# Designing a minibinder against Cas2

The target is the CRISPR-associated endoribonuclease Cas2 from Alphaproteobacteria.

Target sequence: MATAEMLTVFTYDIANDKRRRRIAKILEEKLARVQESVFEGRLTARQADAIRKRIEALMKPDDSLRVYAIAKDALPRCHQAGGVPVLDDSDYWLL

Starting binder: QRPLEGVRLLLRPVDGDLVVQPTSSDRPDQRYHVTIDRLSPTTLRVTVRDEDGNVRVETIEAPSPEALAGLPGDRGSATARSGQATTVRLR

Modelled complex:
């Protein structure tokens, strides 16, 4: 069974402060926070689906969530200025 | 020592340095002192300490010496707030 990882980006707009912190804690388990409401990291599809479902279970109608999986051949088109470098295929550790 | 909880630490080698970013959803104003010790060509020891004296020590095993070959030395440290990316240069 293929378990290839893809750079995966979670971004959200959550109205309630307590719910927003809970969602951020879920994302922090496996992803780096690269902006206030943006988390990214390399995940398998199974990992990304599991995280998404946990977040969706907490969301209310005014909340929004977007999840992007970046194909390897698209990584050179991803850019960053300031902050954490794009977490492409280079080695990184999340502790 | 008391284990430091509630903080995630991102580490990534970039151009001869280590970029580090601590992140805490529970304590966004906390500062963290991060110390990196190279134990071998493939092994780093990472020590994170908050202002309250809580400490976490982790060991990173790189997949090959090439992953860490750009790092010039054996020890470095930096202080960063939650969400702040900063650079550690090993000496």
């Amino acid at each position: 069974m293929a378990t290839a990882e893809m750079l995966t980006v979670f971004t959200y707009d959550i109205a309630n402060d307590k719910r927003r912190r809970r969602i951020a804690k879920i994302l922090e388990e496996k992803l780096a926070r690269v902006q206030e409401s943006v988390f990214e990291g390399r995940l398998t599809a199974r990992q990304a689906d599991a995280i998404r479902k946990r977040i969706e279970a907490l969301m209310k109608p005014d909340d929004s969530l977007r999840v992007y999986a970046i194909a390897k051949d698209a990584l050179p088109r991803c850019h960053q200025a300031g902050g954490v470098p794009v977490l492409d295929d280079s080695d990184y550790w999340l502790l | 020592q008391r284990p430091l909880e509630g903080v995630r630490l991102l580490l990534r080698p970039v151009d001869g340095d280590l970029v580090v970013q601590p992140t805490s959803s529970d304590r966004p104003d906390q500062r963290y002192h991060v110390t990196i010790d190279r134990l071998s060509p493939t092994t780093l020891r990472v020590t994170v300490r908050d202002e309250d004296g809580n400490v976490r020590v982790e060991t990173i095993e790189a997949p090959s010496p090439e992953a860490l070959a750009g790092l010039p030395g054996d020890r470095g440290s930096a202080t960063a707030r939650s969400g702040q990316a900063t650079t550690v240069r090993l000496r």

All structures and binding effects here are computed, and would need confirming by experiment.

## Variant 1

Q: Is the binder predicted to bind more tightly with Q to G at position 21, R to Q at 56 and T to V at 86?

A: No, less tightly, so the starting design remains the incumbent, the best so far. The mutations remove side chains that hydrogen-bond to the target's backbone, Q21 at R33 and R56 at L95. That may matter, but no reliable complex emerges to show it.

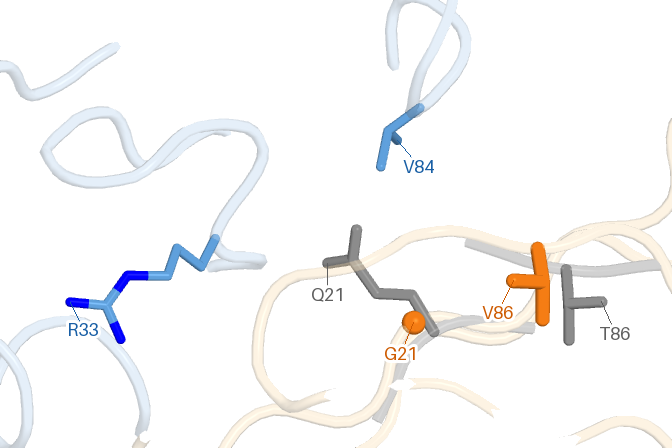
Q to G at 21 and T to V at 86 (old side chains gray, new orange), with target R33 and V84 (blue). These views use one predicted model apiece and draw its polar contacts as dashes; the discussion ignores those that don't recur across predictions.

## Variant 2

Q: Up, down or flat: where does predicted binding go with R to Q at position 8, L to I at 9 and P to M at 13?

A: Up, and these first-strand mutations are all kept. Binder Q8 hydrogen-bonds to the target's backbone at E28, L31 and R33, whereas R8 reached E28 and E29. Its amide can both donate and accept, which may suit this stretch. I9 and M13 maintain contact with target L95 and W93, although binder R12 loses its salt bridge to target D88.

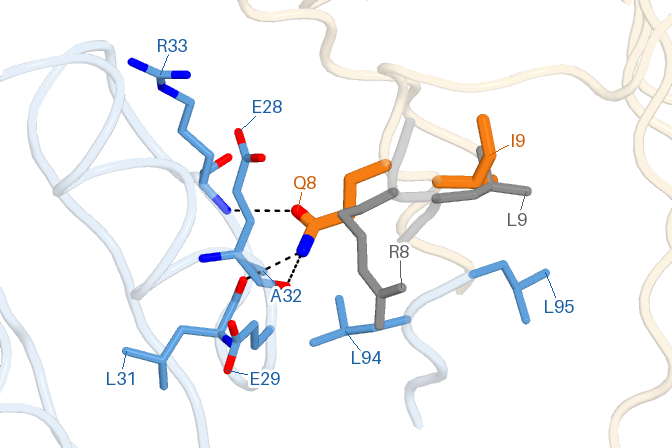
R to Q at 8 and L to I at 9, with target E28, L31, R33 and L95.

## Variant 3

Q: Is Q to Y at position 8, with Q to I at 21, T to W at 23 and I to L at 60, a predicted improvement or regression?

A: A large regression. The binder cannot be placed with confidence. Possibly the bulky rings at 8 and 23 fit poorly near target R33, which both smaller residues contacted.

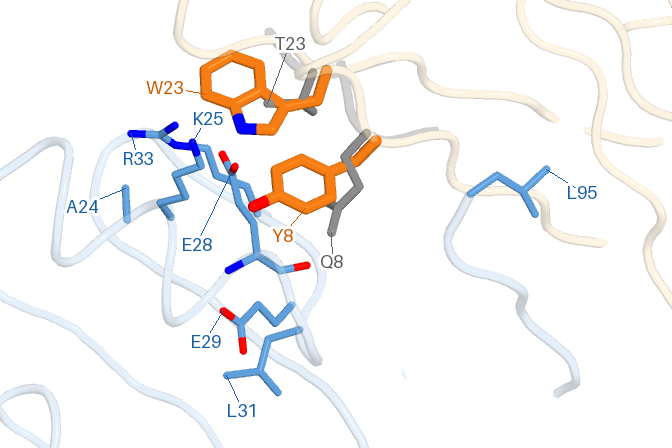
Q to Y at 8 and T to W at 23, overlaid on the incumbent's pose, with target E28 and R33.

## Variant 4

Q: Do R to V at position 12 and Q to M at 21 leave predicted binding better or worse?

A: Far better, and both carry forward. On the first strand, V12 keeps the arginine's contacts with target P85 and Y92 and adds L87. On the second, M21 rests against target V84, as Q21 did. Nonpolar side chains probably suit this hydrophobic patch better, though neither mutation is tested alone.

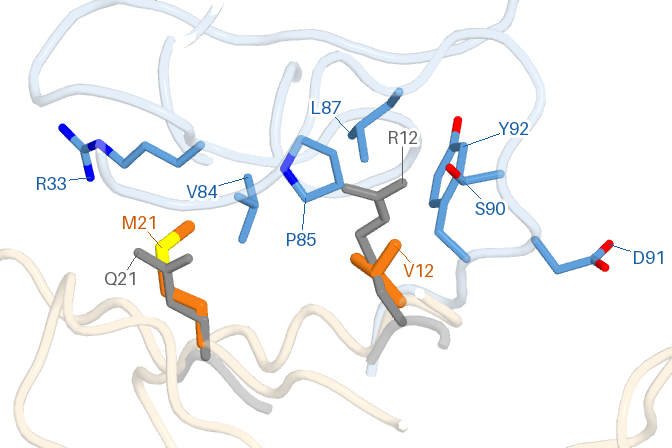
R to V at 12 and Q to M at 21, with target V84, P85, L87 and Y92.

## Variant 5

Q: Is tighter binding expected from I to L at position 9, L to R at 10, E to L at 58 and P to I at 63?

A: No, much weaker binding. Binder L10 nestles among target A32, V84, L87, Y92 and L94, where burying a charge is probably costly. Without a dependable structure for the variant, this remains an inference.

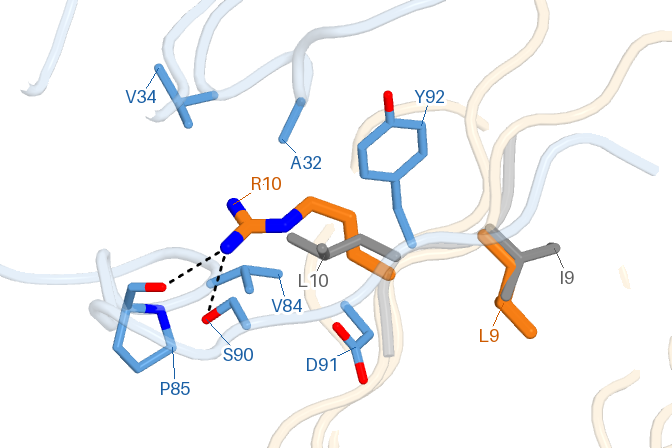
L to R at 10 and I to L at 9, with target A32, V84 and Y92.

## Variant 6

Q: With Q to I at position 8 and M to A at 21, is modelled binding up, down or flat?

A: Sharply down. I8 lies against target E28 and L94 but cannot make glutamine's side-chain hydrogen bonds, and the short A21 hardly reaches target V84. Either loss could contribute.

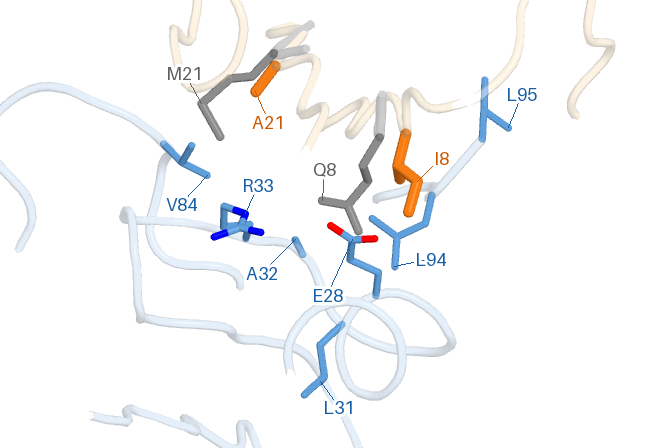
Q to I at 8 and M to A at 21, with target E28, V84 and L94.

## Variant 7

Q: Do V to A at position 14, E to N at 58 and A to P at 85 bring an improvement or a regression in predicted binding?

A: A major regression. The incumbent's V14 touches target P85, its E58 touches L95, and its loop residue A85 meets G83 and V84. Shorter side chains and a rigid proline might disturb this packing, but the variant's placement is uncertain.

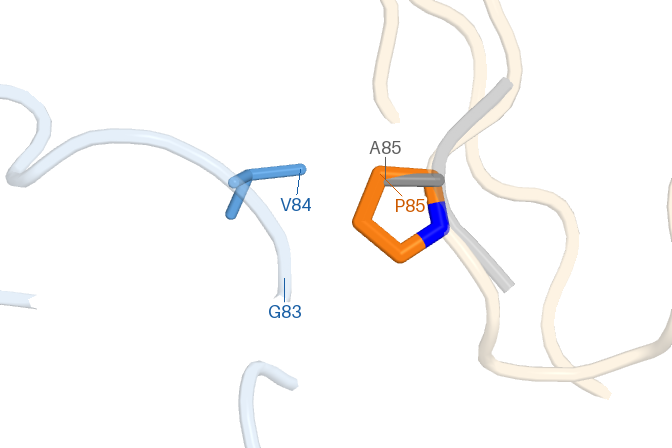
A to P at 85, overlaid on the incumbent's pose, with target G83 and V84.

## Variant 8

Q: Is computed binding better or worse after L to H at position 11, M to H at 21 and A to I at 67?

A: Much worse. The binder shifts: position 11 loses its backbone pairing with target W93, and 21 leaves target V84. The more polar histidines may be responsible, and new packing by loop residue I67 against target D91 and W93 apparently cannot compensate.

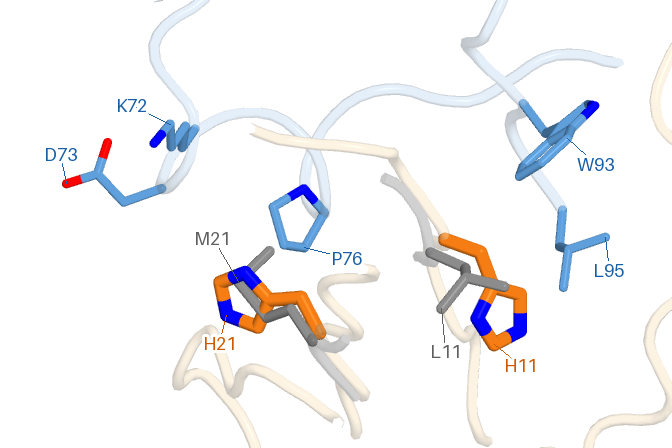
M to H at 21 and L to H at 11, with the old binder overlaid on the new pose and target W93 and L95.

## Variant 9

Q: Do D to A at position 17 and P to A at 22 tighten predicted binding?

A: No, it is about as tight, and the incumbent stays. Neither second-strand position steadily contacts the target, before or after. Nearby, binder V19 replaces V14 against target P85.

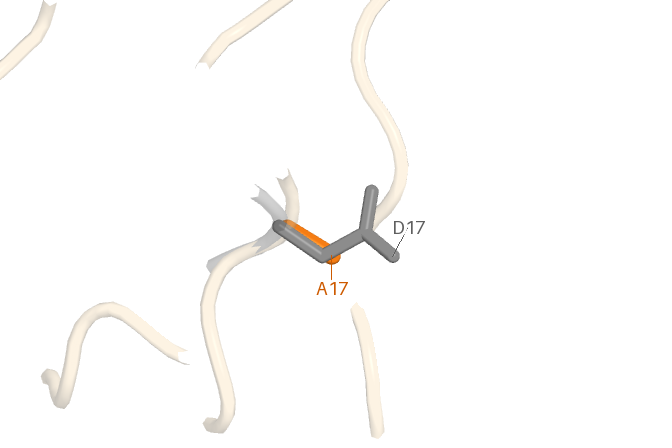
D to A at 17, with no target residue near enough to draw.

## Variant 10

Q: Up, down or flat: what is predicted for L to A at position 10, L to Y at 11 and I to L at 60?

A: Far down. No trustworthy complex is obtained. Alanine probably underfills the hydrophobic site that held binder L10, while the other mutations may disturb packing around target W93.

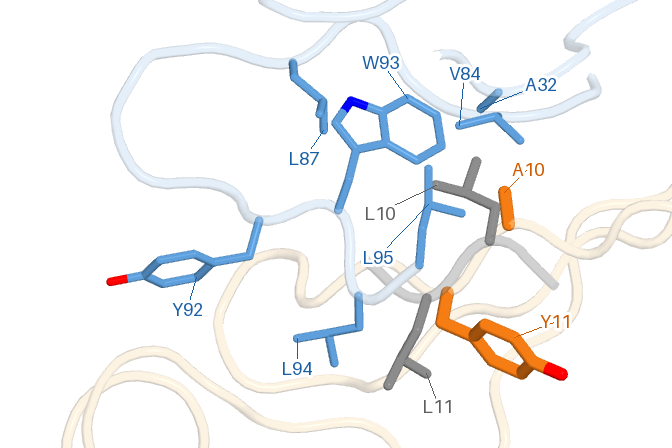
L to A at 10 and L to Y at 11, with target A32, L87, Y92 and W93.

## Variant 11

Q: Is an improvement or a regression expected from Q to Y at position 8 and L to W at both 10 and 11?

A: A severe regression. Large rings may crowd the binder's first strand where it pairs with target W93 and L95, though the bound arrangement is unresolved.

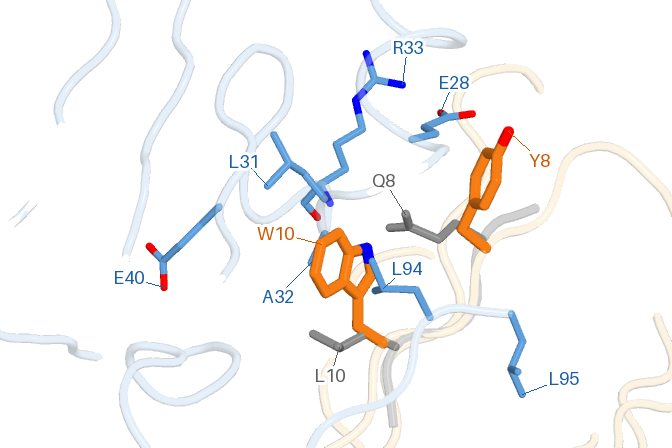
L to W at 10 and Q to Y at 8, overlaid on the incumbent's pose, with target E28, A32 and L94.

## Variant 12

Q: Do V to I at position 12 and A to G at 85 make modelled binding better or worse?

A: Neither; it looks about equal, so they are not kept. I12 still meets target L87 and Y92, trading P85 for S90, while G85 only grazes target G83 and V84. These modest size changes seem tolerated together.

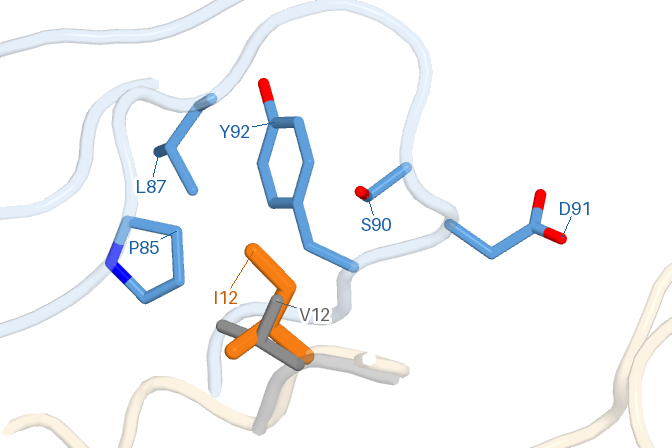
V to I at 12, with target P85, L87, S90 and Y92.

## Variant 13

Q: Is the predicted hold tighter with I to M at position 9, L to W at 10 and L to F at 11?

A: No, far looser. As in variant 11, the binder finds no convincing placement. Tryptophan may be too large for the site between target A32 and Y92, but it is never tested alone.

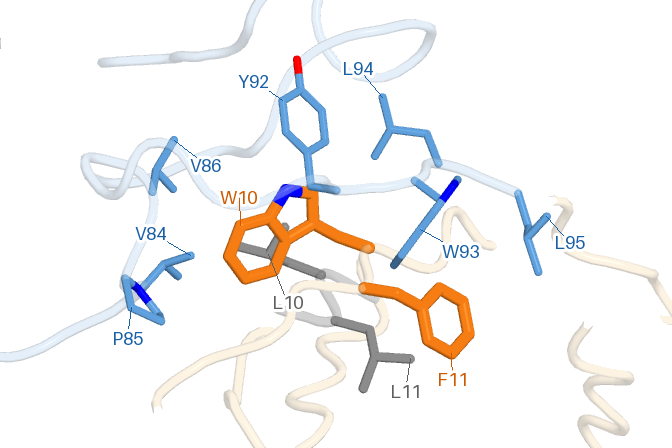
L to W at 10 and L to F at 11, with target V84, Y92 and W93.

## Variant 14

Q: Is computed binding up, down or flat with V to I at position 7, Q to N at 8, I to V at 9 and D to F at 26?

A: Steeply down. N8 hydrogen-bonds to target E28 but misses the backbone of L31 and R33. Contacts at the other mutated positions are unchanged, suggesting that the amide needs glutamine's extra reach.

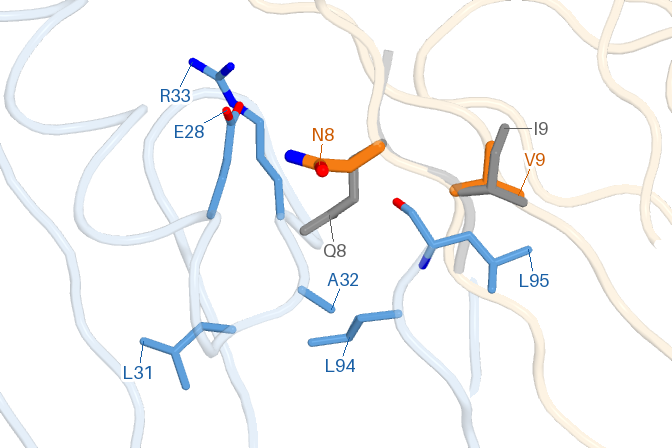
Q to N at 8 and I to V at 9, with target E28, L31, R33 and L95.

## Variant 15

Q: Are D to A at position 17, P to A at 22, L to R at 68 and Q to E at 84 together a predicted improvement or regression?

A: An improvement, and all join the incumbent. None of the new residues steadily touches the target, so direct contacts do not explain it. Elsewhere, binder L11 gains packing against target L95 while binder V46 loses it. Since the alanines made little difference in variant 9, one or both loop mutations, at 68 and 84, probably contribute indirectly.

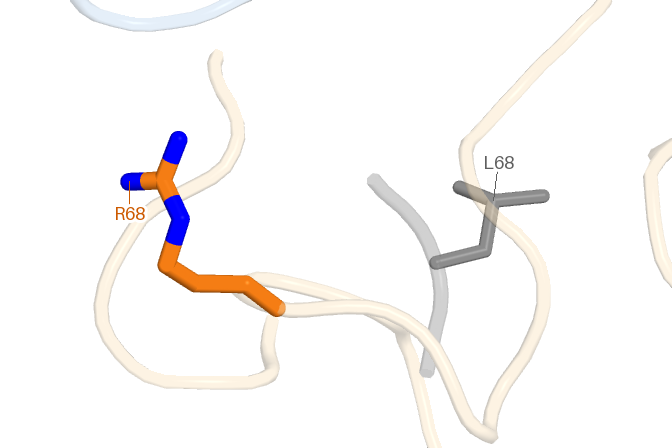
L to R at 68, with the old binder overlaid on the new pose and no target residue near enough to draw.

## Variant 16

Q: Do L to F at position 10 and V to A at 19 leave expected binding better or worse?

A: Far worse. F10 stays in the hydrophobic site but loses target L87, and A19 gives up valine's contacts with target V84 and P85. Hydrogen bonds from the binder's fifth strand to target W93 and L95 also disappear. Shape seems to matter as well as hydrophobicity.

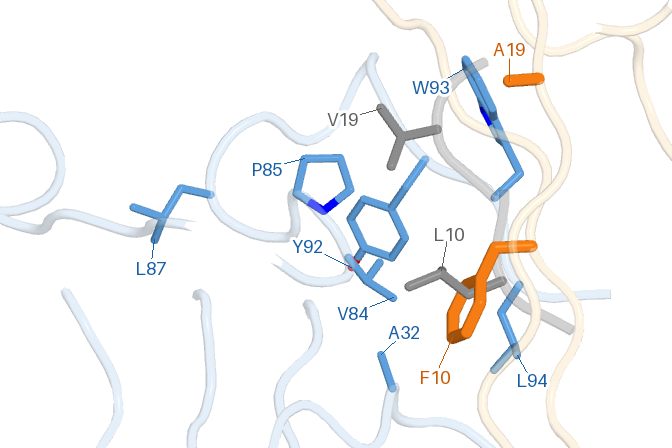
L to F at 10 and V to A at 19, with target V84, P85, L87 and Y92.

## Variant 17

Q: Are V to K at position 7 and I to N at 9 predicted to tighten binding?

A: No, they loosen it greatly. N9 preserves the backbone pairing with target L95, but binder Q8 and L10 lose contact with target L94. Polar side chains may unsettle this strand's packing.

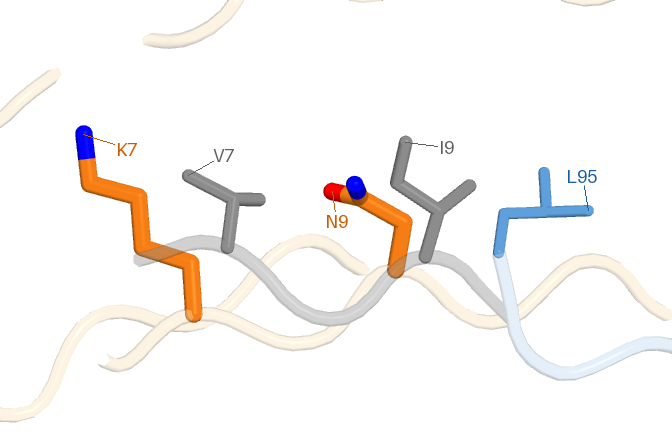
I to N at 9 and V to K at 7, with target L95.

## Variant 18

Q: Up, down or flat: how does predicted binding respond to V to A at position 19, E to Q at 58, I to V at 60 and E to R at 61?

A: Down, by a lot. A19 again loses target V84 and P85, and V60 on the fifth strand no longer reaches target L95. Q58 and R61 keep their predecessors' contacts, so the shortened hydrophobic side chains are the likelier cause.

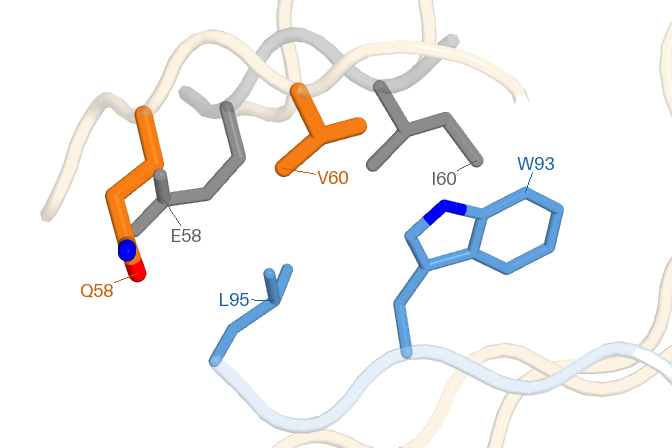
I to V at 60 and E to Q at 58, with target W93 and L95.

## Variant 19

Q: Do Q to R at position 8, I to L at 9, E to Q at 84 and A to S at 85 give a computed improvement or regression?

A: A large regression. Restoring R8 forfeits the hydrogen bonds to target L31 and R33, a plausible cause given variant 2. Meanwhile, S85 exchanges alanine's packing for a hydrogen bond to the backbone of target G83.

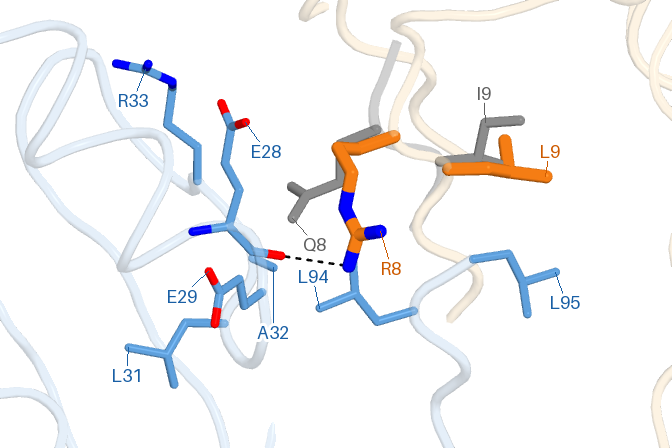
Q to R at 8 and I to L at 9, with target E28, L31, R33 and L95.

## What the predictions favor

Variant 15, which inherits the mutations of variants 2 and 4, is the best design, with a confidently modelled interface and far better predicted binding than the start.

Final binder: QRPLEGVQILLVMVDGALVVMATSSDRPDQRYHVTIDRLSPTTLRVTVRDEDGNVRVETIEAPSPEARAGLPGDRGSATARSGEATTVRLR

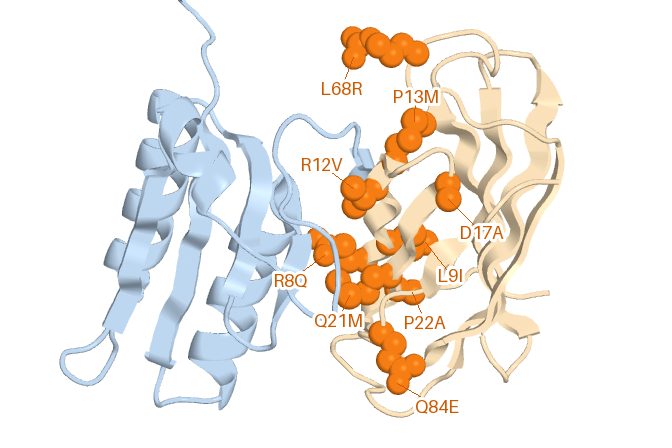
The final complex, with the target pale blue, the binder pale orange and side chains changed from the start as orange spheres.

Because mutations come in groups, preferences at single positions are inferred. The predictions favor a binder strand whose backbone at 9, 11 and 13 pairs with target L95, W93 and D91. Along it, glutamine at 8 reaches the backbone of target E28, L31 and R33, and leucine at 10 fits the central hydrophobic site.

Around that core, they favor nonpolar side chains: I9, L11, M13 and I60 near target W93 and L95, valine or isoleucine at 12 against target L87 and Y92, and V19, M21 and a small residue at 85 over the target's V84 loop.

They disfavor designs that replace Q8, put a charge, an aromatic ring or alanine at 10, make 9 polar or 11 aromatic, or trim 19 or 21 to alanine.